The binder covers a loop-rich surface of the zebrafish (Danio rerio) UPF0538 protein C2orf76 homolog, where charged side chains lie among prolines and aromatic rings. It is a helical minibinder of 94 residues. All structures and binding outcomes here are computational predictions, not measured results.

Target sequence: MMCDRAVLTVRLVRSFEHRNFKPLVFKDVNLDQTVDEFISFVKQDISVRAGLPPPFRKFDYDTLKIIHQAHGAKTNELVMSLEDDEKLILREGCRLRACGVANETELAFFKMTDYIKFKADPHSEW

Starting binder: SEEEEIEREIYRERRRVLREYGEEYVITEEDIEEAKREFRRLRRLMERKGLEKEFRRIRRVFRRLKRRMFREGDDLLLLAFRDYVRRLLRELSQ

Folding the sequences together gives this model.
Amino acid sequence: MMCDRAVLTVRLVRSFEHRNFKPLVFKDVNLDQTVDEFISFVKQDISVRAGLPPPFRKFDYDTLKIIHQAHGAKTNELVMSLEDDEKLILREGCRLRACGVANETELAFFKMTDYIKFKADPHSEW
Amino acid sequence: SEEEEIEREIYRERRRVLREYGEEYVITEEDIEEAKREFRRLRRLMERKGLEKEFRRIRRVFRRLKRRMFREGDDLLLLAFRDYVRRLLRELSQ
């Protein structure tokens, strides 16, 4: 019996300030794997992905968070909530499905220390 | 246009930056903070010299290049802009 295979979008976040998220699409993802296993897979894919510039390829992403479309979905921009981290950040040792990941889920992949800095001061002039 | 000329000068700096740093270089937080500091110094100097209009052109070009840098992953543009600003600071400090 095969679990449903999911299509997930992982948005590489190199800079929260510039909102320049580079989307990668992963097909046939097993939602019963752990977060740790999925992170390892994504990092391996990034390291060898053709056409990914060095700053995106070499960046030290460490954290996945579920991105919900803005409530109402009235804009073309995907907005990552700065709230609900305990619910939406994927815990290591958790399985993707148990963490709330489903088919067509969008995830942000980022460095936690950058996220903490951005939350403290989201109005950068840079 | 004058903005196109500024952009061409920054890309001229980028050629030198590429030779010095290589295509695999990734900017650091210190590189970013340094560029910010030097850009603020340039703004203040150009304002003192009555060159606000010229500064606003540089700022528009930089904002455009910054978006391009992040979109395309071309970190050498930050270093090229930094070097362009350094040259202007030297020239205007006469």

Swaps are always in the binder, and each variant is built on and compared with the best design so far.

## Variant 1: R71P

R71, in the binder's third helix, grazes target N20, K22 and F56. With proline in its place, the design ranks worse and the swap is dropped. The model cannot place this variant reliably, so no contacts explain the loss.

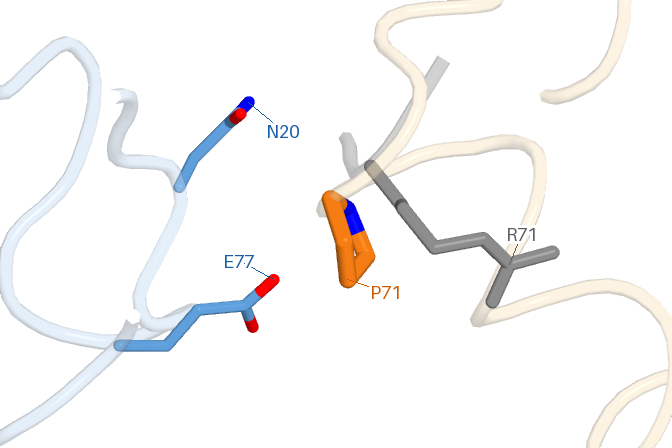
R71P near target N20 and E77, with the old side chain gray, the new one orange and target residues blue. In every panel, a dashed line is a polar contact in that particular model; some don't hold up in repeat predictions, and the text doesn't count them.

## Variant 2: E33D

Binder E33, in helix 2, has no consistent partner on the target. Shortening it to aspartate leaves predicted affinity about level, and the starting design stays. No dependable complex emerges, though a neutral result fits a swap that preserves charge.

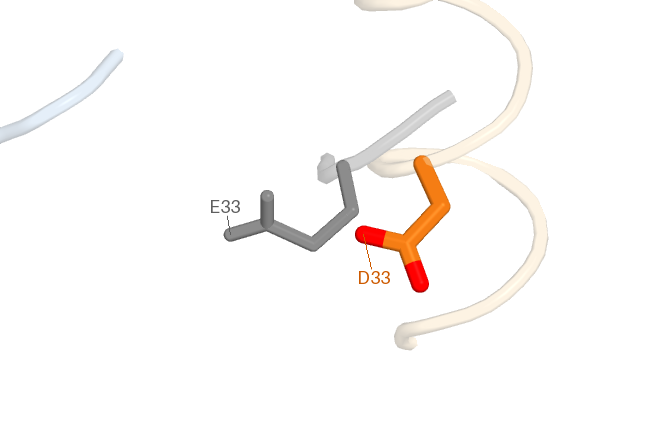
E33D, with no target residue near enough to draw.

## Variant 3: K66L

K66 in binder helix 3 lies against target H18 and W126. Leucine probably weakens the modelled interaction and is not kept. Its contacts are uncertain, but a branched side chain may follow these rings less easily than flexible lysine does.

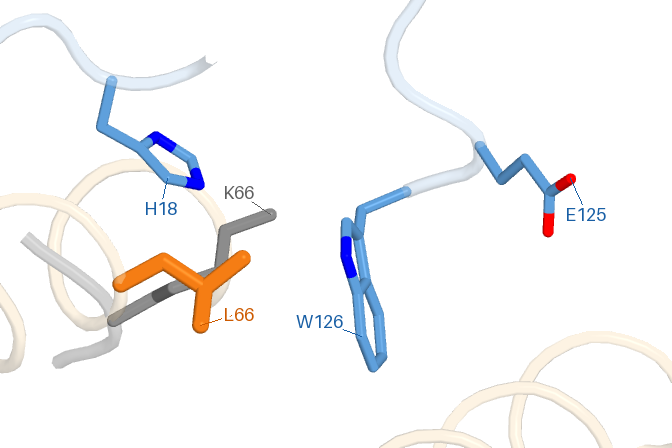
K66L beside target H18, E125 and W126.

## Variant 4: E24M+K36S+F70Y

The binder's loop residue E24 forms salt bridges with target R57 and K58. Binder K36 rests on target W126, and binder F70 nestles among target R14, S15, H18 and N20. Together the swaps are predicted to diminish binding, and they are discarded. With no clear binding arrangement, lost charge pairing, lost packing and a poorly accommodated hydroxyl all remain possible causes.

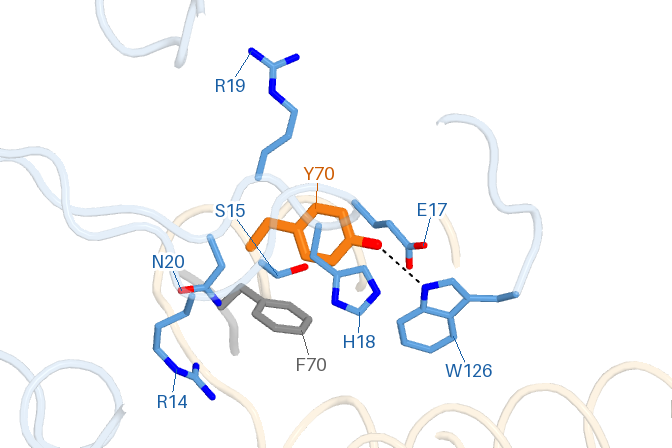
F70Y among target R14, S15, H18, N20 and W126.

## Variant 5: E29Q

E29 in binder helix 2 pairs with target K117 but also sits near the like charge of target D114. Predicted affinity falls with glutamine, so glutamate stays. The new geometry is unresolved. Removing the charge would give up an attraction along with a repulsion, perhaps a poor trade in this design.

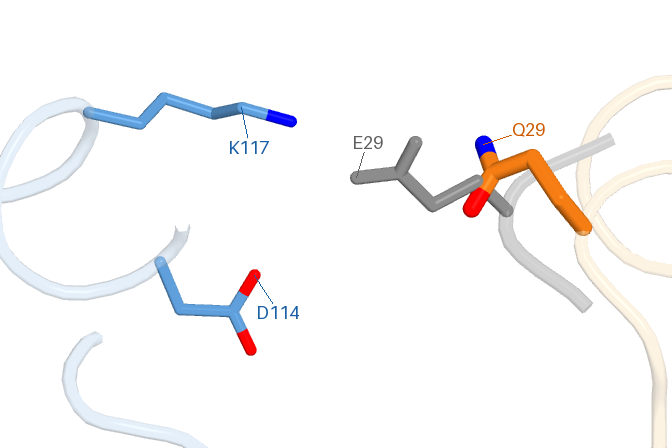
E29Q next to target D114 and K117.

## Variant 6: E47R+F62Y+D75E

Binder E47 makes no lasting contact, while binder F62 meets target W126. D75, in binder helix 4, forms a salt bridge with target R14 and leans on target P55. This set is expected to hurt and is left behind. The model settles on no placement, but a longer acid could misalign the salt bridge, or tyrosine could disturb the ring packing.

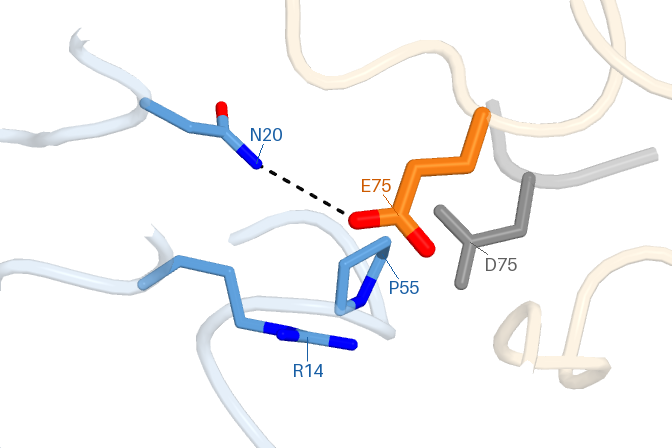
D75E with target R14, N20 and P55.

## Variant 7: I27V+K66L+A80G

Binder I27, in a loop, brushes target R14. Binder K66 lies on target H18 and W126, and A80 in binder helix 4 has no regular partner. The combination probably ranks worse and is not adopted. Its contacts cannot be read with confidence; K66L behaves similarly alone, and glycine may also loosen the helix.

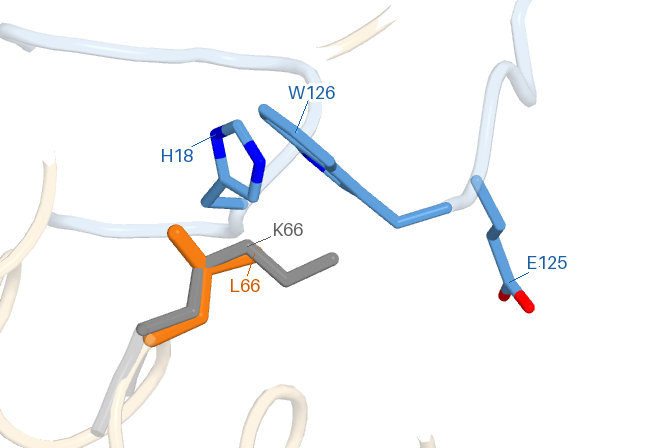
K66L near target H18, E125 and W126.

## Variant 8: E24Q+E72L+L78V

Binder E24 pairs with target R57 and K58, binder E72 just reaches target P53, and L78 in binder helix 4 presses on target W126. The modelled interaction gets weaker, and the starting design remains. No trustworthy structure shows why, although glutamine cannot form salt bridges and valine offers the tryptophan less surface.

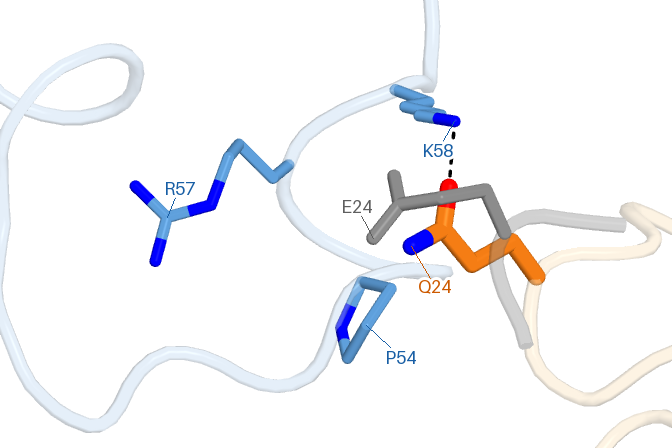
E24Q beside target P54, R57 and K58.

## Variant 9: F62L+K66L+R71E

These swaps all lie in binder helix 3. F62 contacts target W126, K66 contacts target H18 and W126, and R71 skims target N20, K22 and F56. Predicted binding is essentially unchanged, so none is kept. The complex is too uncertain to tell whether the swaps are harmless here or offset one another.

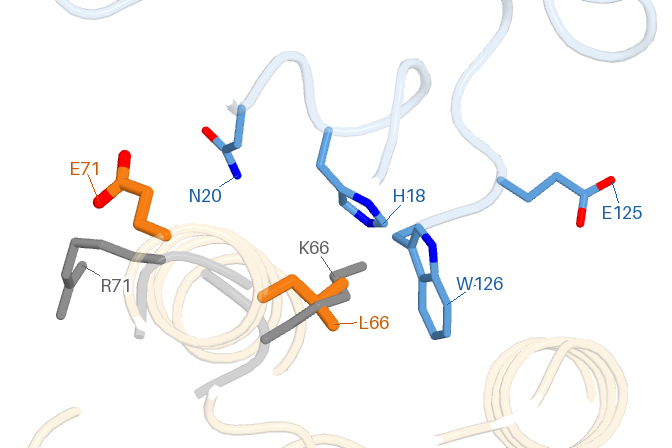
K66L and R71E with target H18, N20, E125 and W126.

## Variant 10: G73V

G73, in the loop between binder helices 3 and 4, lightly touches target P53, P55 and F56. Valine is expected to hurt, and glycine stays. The variant has no well-defined position on the target, but the turn may need glycine's small size or backbone freedom.

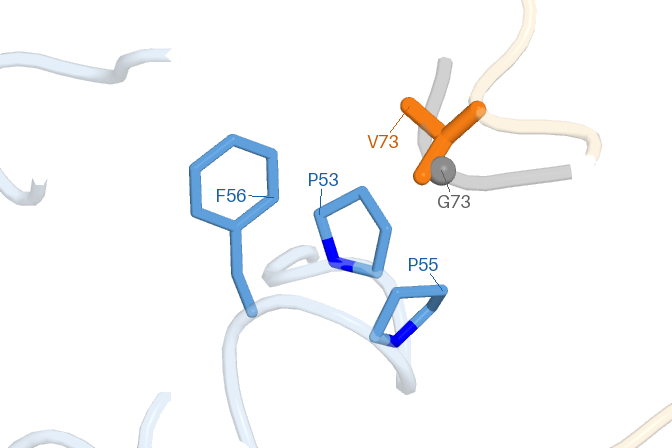
G73V facing target P53, P55 and F56.

## Variant 11: E29Q+R67E+L78F

Binder E29 sits by target D114 and K117, R67 in binder helix 3 has no stable contact, and binder L78 lies against target W126. Predicted affinity rises, and this becomes the best design so far.

F78 keeps the contact with target W126, Q29 only grazes target D114 and K117, and E67 has no steady partner. Elsewhere, binder V26 reaches target F59 and binder K36 gains a salt bridge with target E17, although binder E33 now lies near that same acid. Binder E24 loses its salt bridge to target R57 and its backbone hydrogen bond to target K58, and binder I32 leaves the tryptophan.

An aromatic ring may suit the tryptophan's flat surface better than leucine does. Since E29Q alone ranks worse, the gain seems to need at least one of the other swaps, but neither is tested separately.

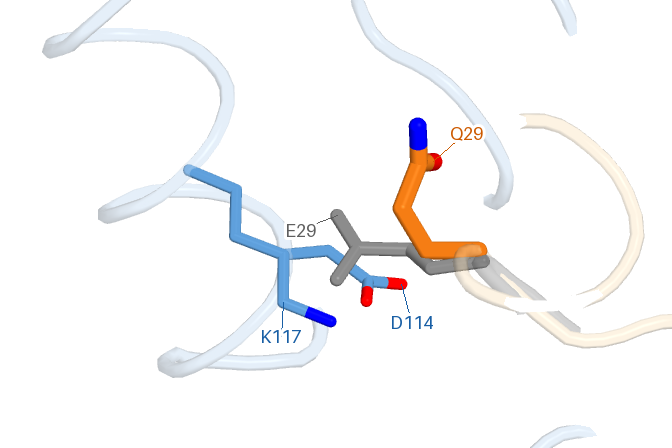
E29Q near target D114 and K117, with the old binder laid onto the new pose.

## Variant 12: K66L

In the updated design, binder K66 only brushes target H18. Leucine is predicted to diminish binding, so lysine is retained.

L66 sits more closely against target H18, binder E33 pairs with target K117, and binder E24 regains its backbone hydrogen bond to target K58. However, binder V26 leaves target F59, and binder R40 loses a hydrogen bond to the backbone of target E125. These scattered changes suggest that the binder shifts, at a cost that closer local packing does not repay.

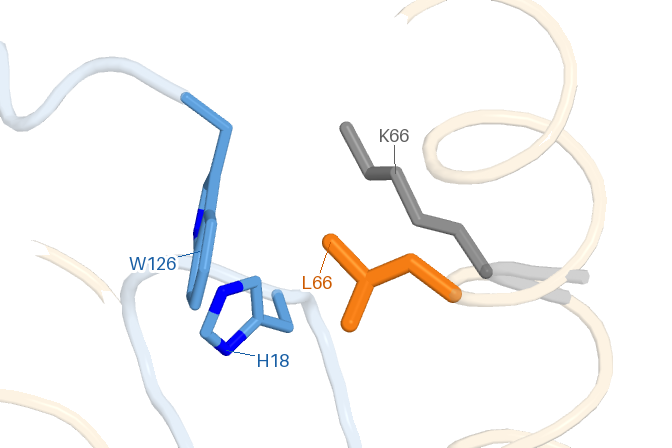
K66L alongside target H18 and W126.

## Variant 13: E33D+R71P+E72G

Binder E33 now sits near target E17 and binder R71 near target R19, both pairings of like charge. Binder E72 has a glancing contact with target P53. The modelled interaction gets stronger, and all three swaps are carried forward.

D33 forms a salt bridge with target K117. P71 rests on target R19 and makes a backbone hydrogen bond to target K22, while G72 still only skims target P53. Binder E67 now pairs with target R19, and binder K66 settles on target H18. Binder V26 loses its contact with target K58, and binder K36 its hydrogen bond to target S124.

Trading repulsions for salt bridges is a plausible explanation. On the starting design E33D is neutral and R71P ranks worse, so any benefit from them appears to depend on the surrounding sequence.

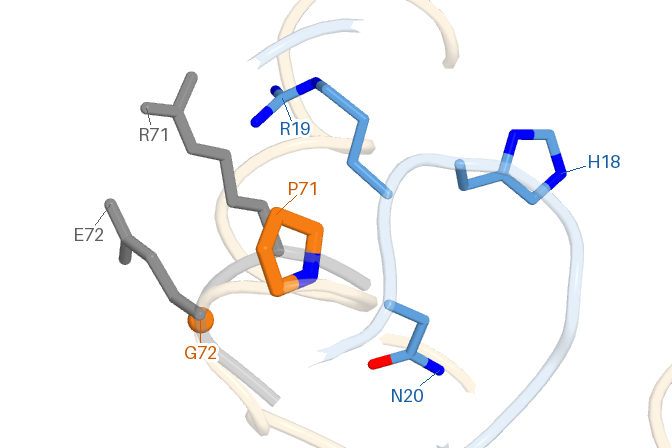
R71P and E72G by target H18, R19 and N20.

## Variant 14: K36H+D75I+F78I

Binder K36 and D75 form salt bridges with target E17 and R14, respectively. D75 also touches target P55, while K36 and F78 both lie against target W126. Predicted affinity falls sharply, and the set is rejected. The model finds no convincing complex. Giving up both charge pairs and an aromatic contact could explain the drop, though their shares cannot be separated.

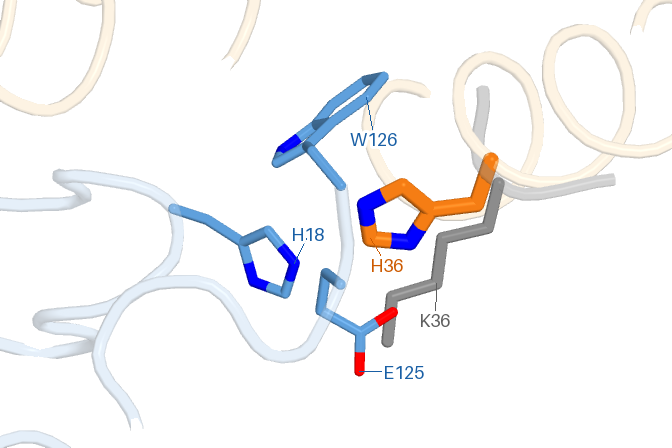
K36H near target H18, E125 and W126, with the old binder laid onto the new pose.

## Variant 15: V26I+Q29E+P71R

The binder's loop residue V26 sits on target P55, and binder Q29 grazes target S15, E17, D114 and K117. Binder P71 engages target R19 and K22. The variant ranks far worse and is set aside. Its placement is unreliable, but the two reversions could bring like charges back together, arginine near target R19 and glutamate near the target's acids. The bulkier isoleucine may also contribute.

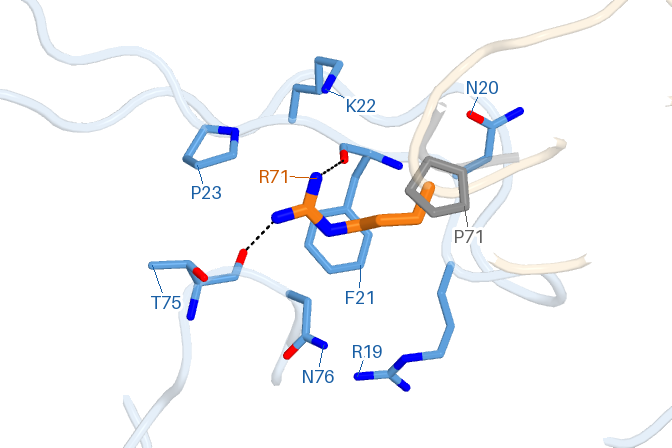
P71R with target R19, N20, F21 and K22 among the surrounding residues.

## Variant 16: A35G

A35 in binder helix 2 touches target W126. Glycine is expected neither to help nor to hurt, so alanine stays. G35 scarcely reaches the tryptophan, while binder E24 gains contact with target P54, and binder E67 and P71 with target H18. These gains may balance the missing methyl group.

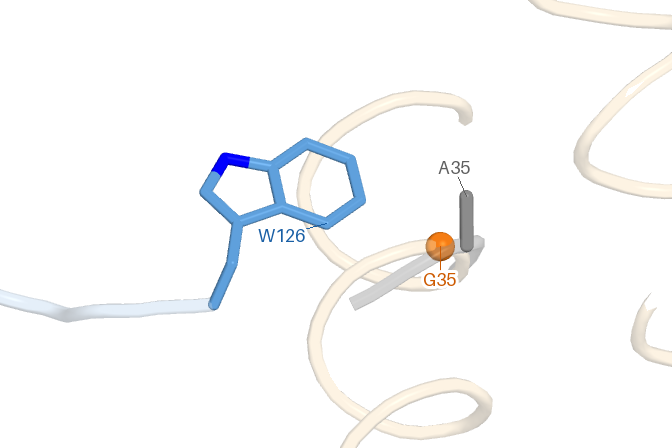
A35G next to target W126.

## Variant 17: P71N

Binder P71 lies against target R19 and has a backbone hydrogen bond to target K22. Asparagine is predicted to boost binding and is kept.

N71 preserves both contacts, hydrogen-bonds to the backbone of target R19 and F21, and adds a backbone-to-backbone bond with R19. Proline has neither a backbone NH nor a polar side chain. Asparagine supplies both, which probably lets it satisfy the exposed backbone where this target loop runs into a strand.

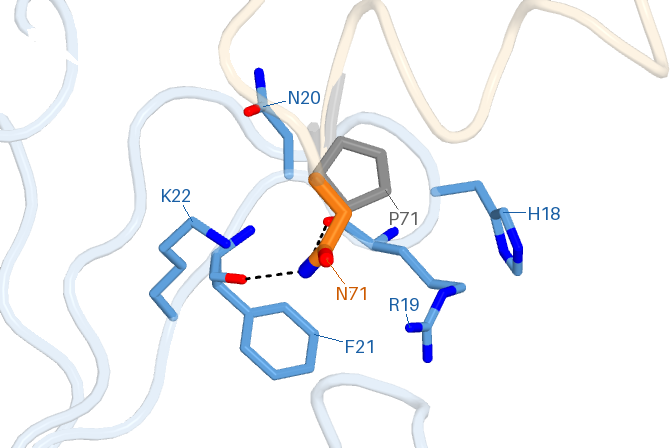
P71N against target H18, R19, N20, F21 and K22.

## The resulting design

Variant 17 is the best overall. It carries E29Q+E33D+R67E+R71N+E72G+L78F, ranks far better than the start, and has a confidently predicted interface.

Final binder: SEEEEIEREIYRERRRVLREYGEEYVITQEDIDEAKREFRRLRRLMERKGLEKEFRRIRRVFRRLKERMFNGGDDLLFLAFRDYVRRLLRELSQ

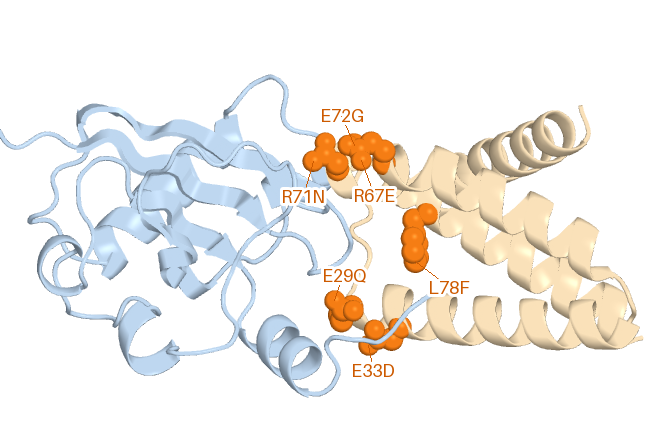
The whole final complex, with the target pale blue, the binder pale orange and side chains that differ from the start as orange spheres.

## What this target wants

The predictions favor enclosing target W126 with rings and other nonpolar surface, supplied by binder A35, F39, F62, F70, F78 and the stem of K36. Around it they favor complementary charges: binder E24 with target K58, E30 and D33 with target K117, K36 with target E17, E67 with target R19, and D75 with target R14. Support for these comes mostly from modelled contacts and combined swaps. The clearest single preference is for asparagine over proline at binder position 71, where a neutral amide can bond to the target's backbone.

The predictions argue against valine at binder position 73 and, in most settings tried, leucine at 66. Combinations that remove the charge at 24, 36 or 75, or put valine or isoleucine at 78, also rank worse. Like charges facing target E17 and R19 seem best avoided. Context matters, however, since E29Q and R71P each lower predicted affinity alone yet belong to combinations that raise it.